User: What is the target, and where does the binder sit on it?

Advisor: The target is a DUF3168 domain-containing protein, possibly just one domain of it. The site centres on a loop and its flanking strands, with another loop and a lysine-bearing helix nearby.

User: The target sequence is MIDVESQIYTPIAVALRETFPGIDVSGEYVKAPSAFPHVSIVEQDNYPTLEHLSTSDKEQFATLMYEVNVYSNKSTSKKSQCRNIMKVIDDLMYQRNFTRISLSPIPNLENASIYRLVARYRAETDGTNLYRR

The starting minibinder is GDEDDEDSDEEDRAFERMARRMEKIYKKMKKNGIVPEEVSGDTMTLEQFYAYAKKYKEFLKRKQQQQ

What are the outcomes based on?

Advisor: Structures and effects are all computed, not measured, with each effect reflecting how a structure predictor rates the interface. Every round is compared with the baseline, the best design so far.

User: Round 1 makes the binder replacements Y26R and F49V. What happens?

Advisor: The predicted effect is negative, and no reliable pose emerges. In the baseline, binder Y26 on helix 2 and F49 on helix 3 both rest against target L109, and Y26 hydrogen-bonds to target E110. Removing both rings probably leaves that leucine poorly covered.

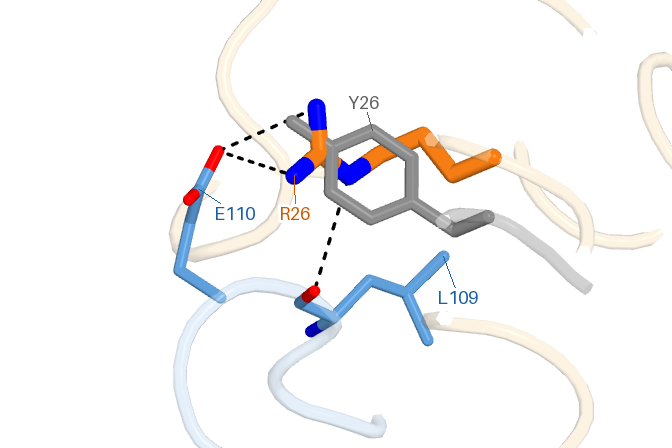
Y26R beside target L109 and E110, with the old side chain gray, the new one orange and target residues blue. Each close-up shows one of several predicted models, with close polar atoms joined by dashes; the description keeps to bonds found in a majority of the models.

User: Round 2 tries D9P, E16D and Y26S.

Advisor: This is predicted to be negative, with the binder's placement uncertain. Binder D9 has no steady contact and E16 only grazes target K78, so suspicion falls on position 26, where serine is too small to cover target L109.

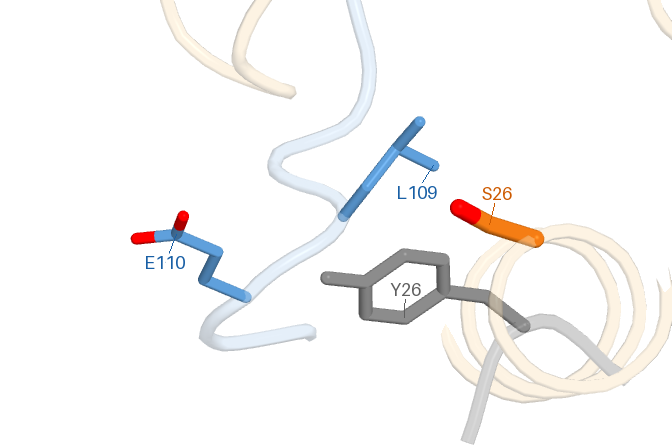
Y26S with target L109 and E110.

User: What about D4Y, E23Y and Y26R in round 3?

Advisor: The predicted effect is negative, and the pose is unresolved. Binder D4 has no steady partner, and E23 only skirts target L109 to A112. Arginine could in principle pair with target E110, but nothing suggests it makes up for the tyrosine.

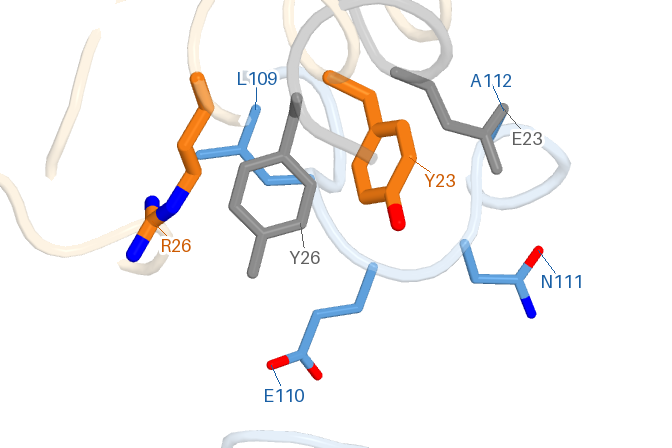
E23Y and Y26R near target L109, E110, N111 and A112.

User: Round 4 pairs E23D with D42E.

Advisor: The predicted effect is neutral, so the baseline stays. Binder D23 settles against target L109. In the binder's loop, E42 touches target N108 and E110 but lacks the aspartate's hydrogen bond to N108 and contact with target K31. Binder G41 also loses its bond to E110. Both replacements keep their charge, which may explain the tolerance.

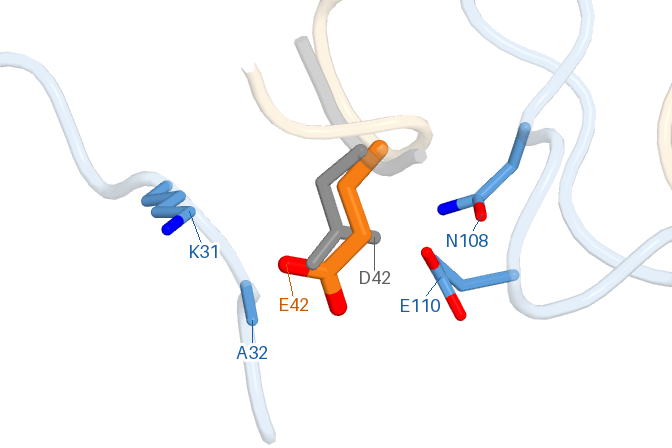
D42E among target K31, A32, N108 and E110.

User: And D12S with Y26M in round 5?

Advisor: The prediction is negative, without a dependable pose. Binder D12 only brushes target K79, so Y26M is the likelier cause. Methionine is hydrophobic but offers neither a flat ring for target L109 nor a hydroxyl for target E110.

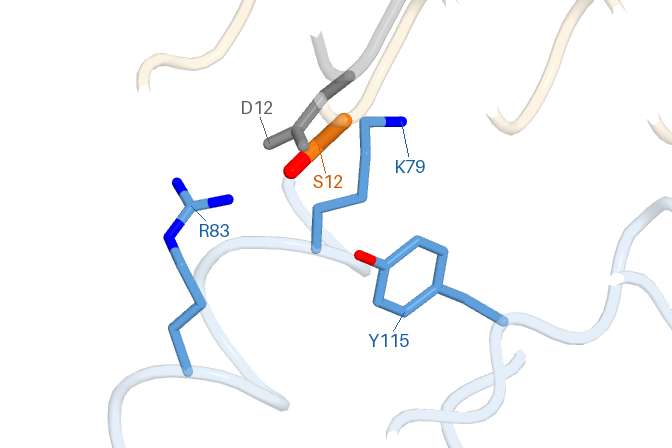
D12S near target K79, R83 and Y115, with the variant laid onto the earlier pose.

User: Round 6 brings E16A and Y26F.

Advisor: The predicted effect is negative, and the binder finds no clear position. Phenylalanine keeps the ring but cannot hydrogen-bond to target E110, hinting that the hydroxyl matters. Losing binder E16 near target K78 could also contribute.

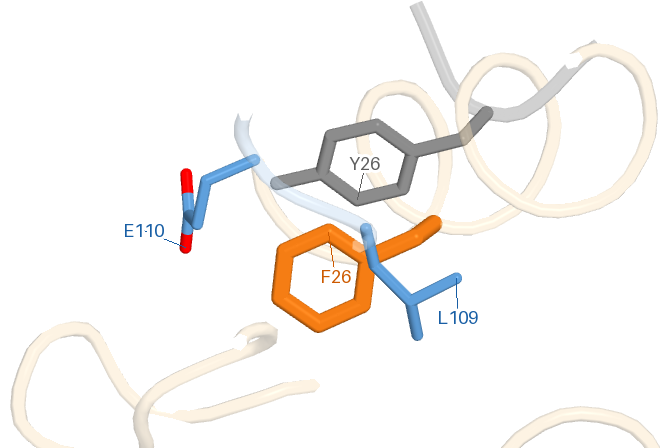
Y26F with target L109 and E110.

User: What do D12K and F15Y do in round 7?

Advisor: Their predicted effect is positive, and this becomes the baseline. On helix 2, binder K12 has no steady contact, while Y15 keeps target P105 and Y115 but loses I106 and P107. The pose shifts: binder D7 forms a salt bridge with target K79, binder A19 meets target P107, and binder S40 meets target K31. The gain may come from this repositioning.

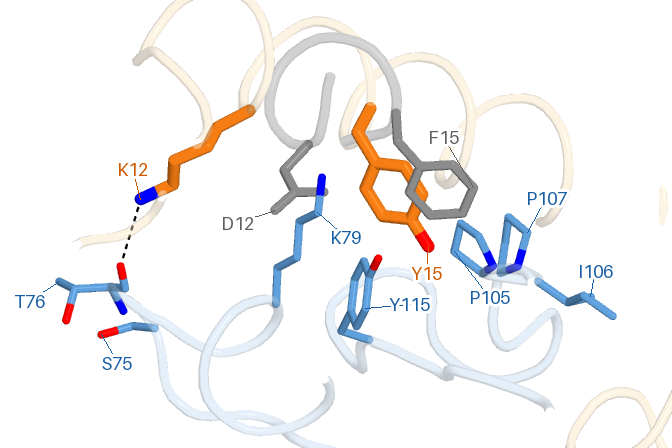
F15Y and D12K with target K79, P105, I106, P107 and Y115.

User: Round 8 tries D7L, T45E and L46M.

Advisor: The predicted effect is strongly negative, leaving no trustworthy pose. Leucine cannot keep binder D7's salt bridge to target K79. Binder L46 lies against target I106, with T45 just at its edge, so disturbing that spot may add to the cost.

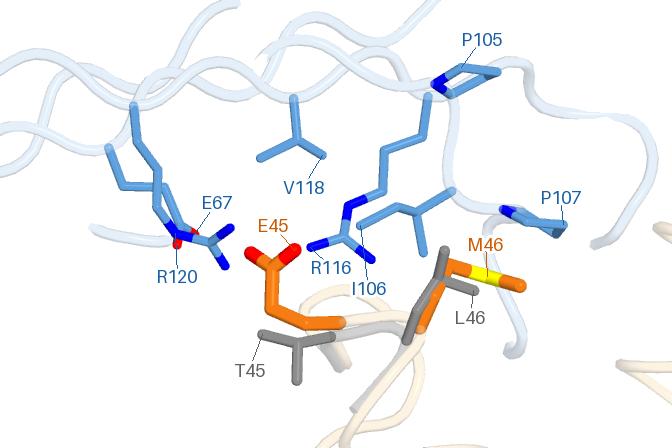
L46M and T45E near target I106, P107 and R116, with the variant laid onto the earlier pose.

User: How do Y15H and E23K fare in round 9?

Advisor: A large negative effect is predicted, and the docking is uncertain. Histidine offers target P105 and Y115 a smaller, more polar ring. Lysine reverses the charge of binder E23, which in this baseline touches target L109, N111 and A112 and hydrogen-bonds to the A112 backbone. Either could be responsible.

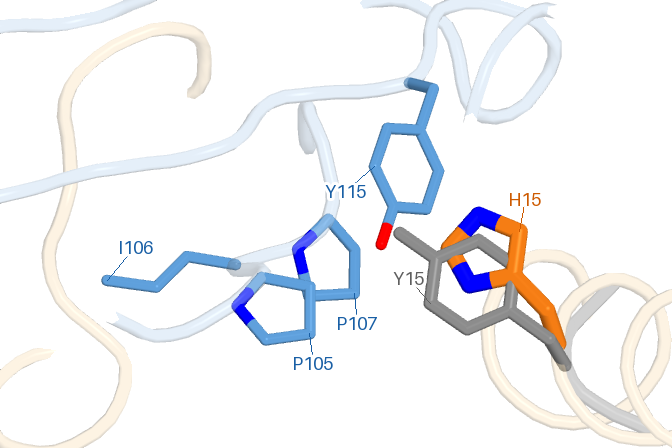
Y15H by target P105, I106, P107 and Y115, with the variant laid onto the earlier pose.

User: Round 10 combines E6R, E38R and M44T.

Advisor: The prediction is strongly negative, with no settled pose. Binder M44 lies against target L109, and its backbone bonds to target R116. Threonine may be too short for that packing. The arginines also put positive charge near target R83 and K31, where repulsion is plausible.

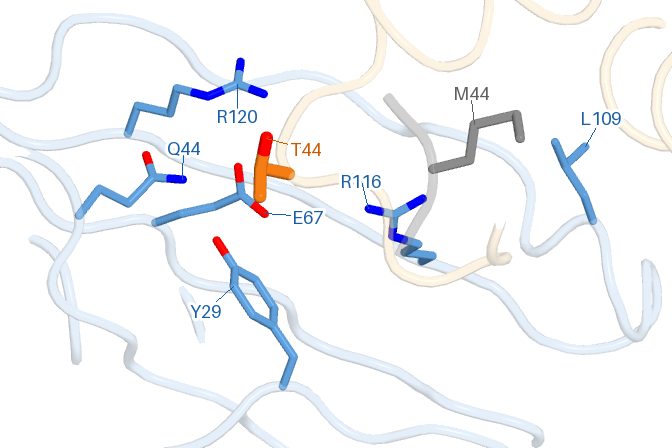
M44T near target Y29, L109 and R116, with the variant laid onto the earlier pose.

User: Round 11 makes N32D, D42Y and L46P.

Advisor: The predicted effect is strongly positive, giving a new baseline. Binder D42 sits close to the like charge of target E110. Tyrosine removes that charge and nestles among target A32, P33, Y71, N108, E110 and I114, keeping the backbone bonds to target Y71 and R116. Binder E37 and S40 gain bonds to target K31.

Binder P46 touches target I106 as leucine does, and binder D32 has no steady contact. D42Y therefore looks like the main contributor, though it is not tested alone.

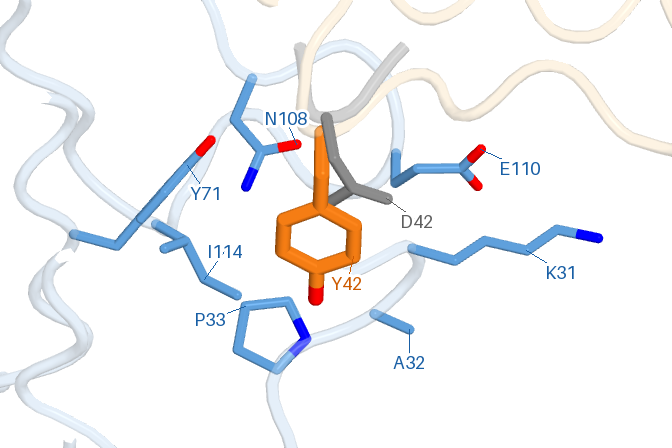
D42Y among target A32, P33, Y71, N108, E110 and I114.

User: What follows from A19G, E23H and E37D in round 12?

Advisor: The predicted effect is negative and large. Glycine removes the methyl that binder A19 sets against target P107, and tends to loosen helices. Binder H23 bonds to the backbone of target L109 and E110 instead of A112, and binder K27 loses its bond to E110. Binder D37 keeps its bond to target K31, making it the least likely cause.

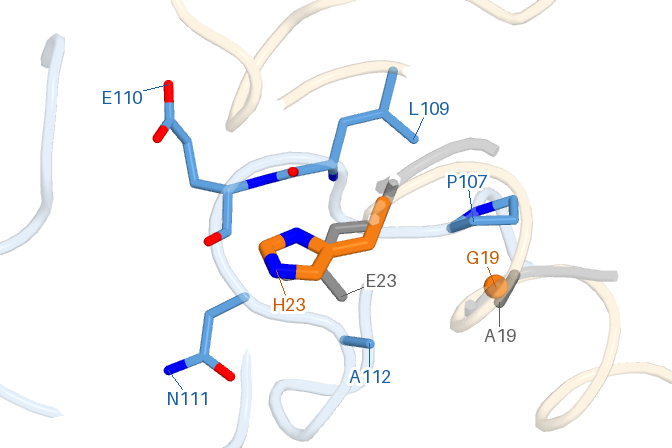
E23H and A19G along target P107, L109, E110 and A112.

User: Round 13 tries K27R and T43W.

Advisor: This comes out negative in the prediction. Binder W43 keeps threonine's contacts with target Y29 and R116 and adds a bond to the target V30 backbone. Binder R27, however, loses lysine's hold on target E110, which may outweigh the addition.

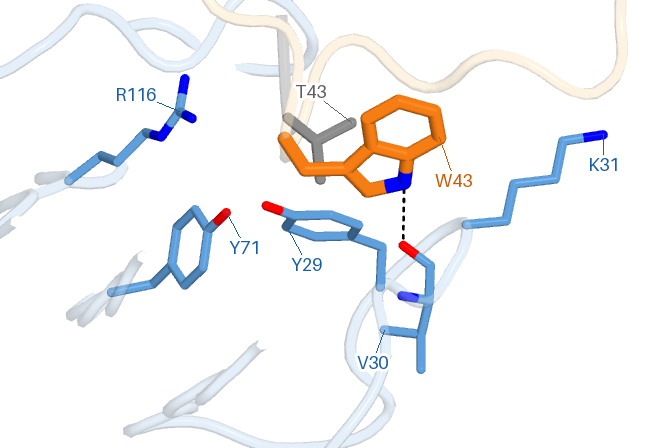
T43W beside target Y29, V30 and R116.

User: And E37A with S40G in round 14?

Advisor: The predicted effect is negative. Binder E37 and S40 both hydrogen-bond to target K31, and neither replacement does. Glycine may also make the binder's loop too flexible.

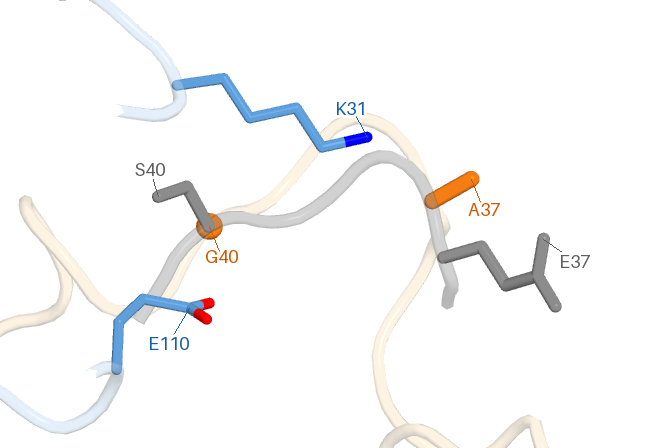
S40G and E37A near target K31 and E110.

User: Round 15 pairs A19M with S40D.

Advisor: A strongly negative effect is predicted. Binder D40 trades a hydrogen bond for a salt bridge with target K31, and M19 still touches target P107. But the pose shifts, with binder Y15 leaving target P105 and P107, and binder M22 leaving P107. The bulkier methionine may push helix 2 away.

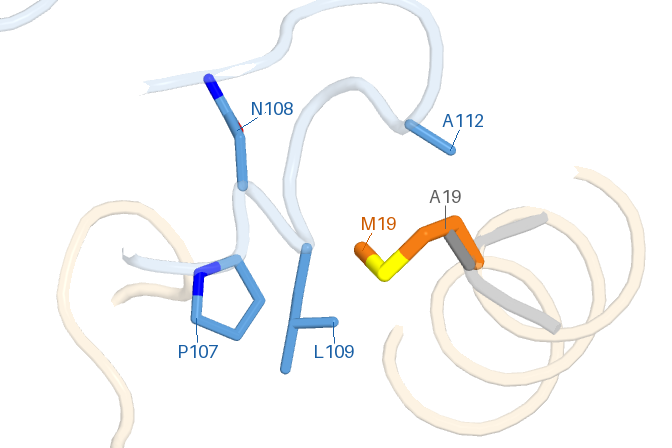
A19M by target P107, N108, L109 and A112, with the old binder laid onto the new pose.

User: What about E23K and E38N in round 16?

Advisor: Together their predicted effect is negative. Binder K23 touches target L109 and E110 but loses N111 and A112, and binder K27 loses its bond to E110. A new salt bridge from binder E11 to target K79 apparently does not compensate. Position 38 only grazes target K31 either way, which points toward E23K.

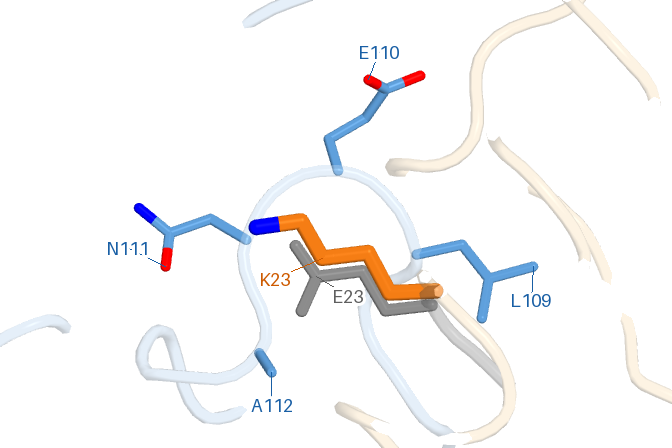
E23K with target L109, E110, N111 and A112.

User: Round 17 makes K12F and Y15F.

Advisor: The predicted effect is positive, and the baseline takes both. Where binder K12 has no steady contact, F12 lies against target K78, K79 and Y115, whose carbon chains and ring suit an aromatic partner. Restored binder F15 adds target I106 and Y115 to P105 and P107, and binder E16 gains a salt bridge with target K78. The two rings seem to form one hydrophobic patch.

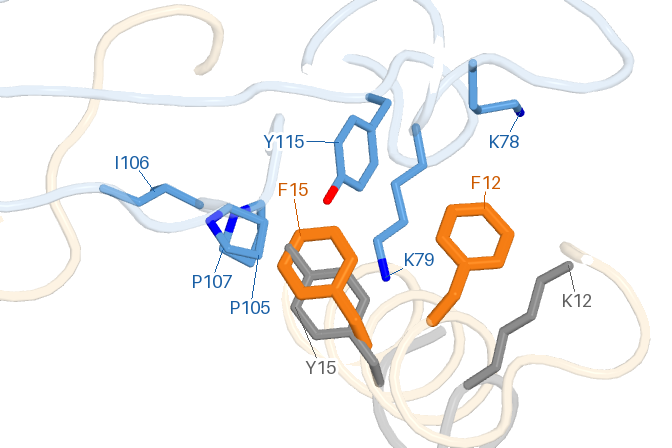
Y15F and K12F against target K78, K79, P105, I106, P107 and Y115.

User: How do D9L and A19Q do in round 18?

Advisor: The prediction is negative. Binder Q19 keeps target P107 and adds bonds to the backbone of target N108 and A112, so its contacts do not explain the drop. Binder L9 loses aspartate's salt bridge to target K79, which a new bond from binder S8 may not replace.

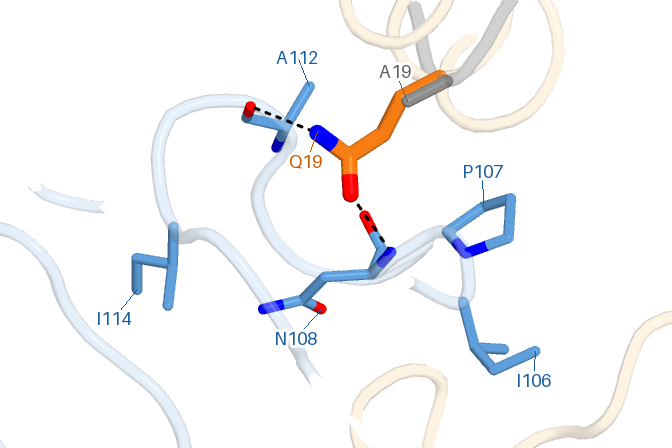
A19Q among target P107, N108 and A112.

User: Round 19 tries E6L and E23D.

Advisor: The predicted effect is neutral, leaving the baseline in place. Leucine gives up binder E6's bonds to the backbone of target S77, K78 and K79. Binder D23 bonds to the backbone of target E110 instead of A112, while binder E16, M22 and K27 each lose an interaction. The contacts do not explain why this costs so little.

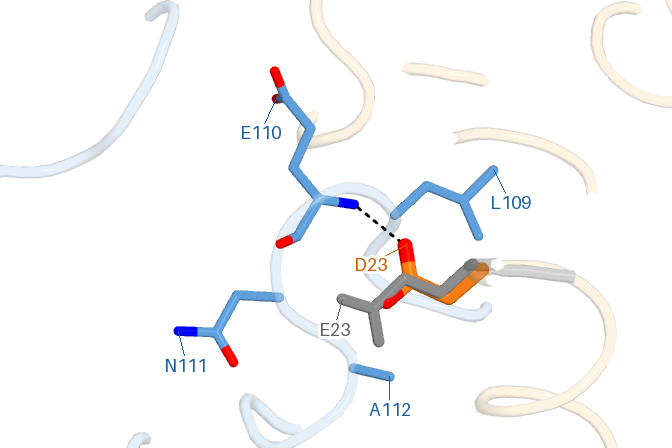
E23D beside target L109, E110, N111 and A112.

User: Which design is best overall?

Advisor: The design from round 17, which is predicted to be far better than the start and has a confidently modelled interface. Its net replacements are D12F, N32D, D42Y and L46P.

Its sequence is GDEDDEDSDEEFRAFERMARRMEKIYKKMKKDGIVPEEVSGYTMTPEQFYAYAKKYKEFLKRKQQQQ

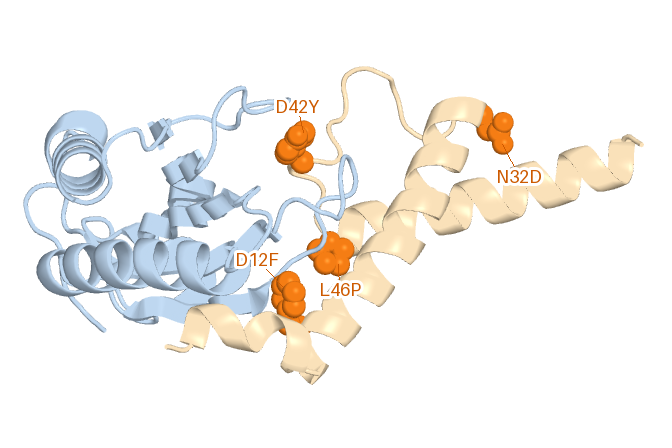
The final complex, with the target pale blue, the binder pale orange and side chains that differ from the start as orange spheres.

User: What does this target want from a binder?

Advisor: The predictions favor hydrophobic cover from target P105 to L109, supplied by binder F15, a small A19, M22, Y26, M44 and F49. They also favor aromatic rings at binder 12, against target K78, K79 and Y115, and at binder 42, between target P33, Y71 and I114.

Around that core, they favor binder Y26 and K27 bonding to target E110, an acidic residue at binder 23, and binder D9 and E16 facing the target's lysines. The binder's loop should keep E37 and S40 against target K31, and its backbone bonds to target L109, Y71 and R116.

They argue against replacing binder Y26 or A19, putting lysine at 23, or leaving an acid at 42 beside target E110. Because replacements always come in groups, each single-position preference remains an inference.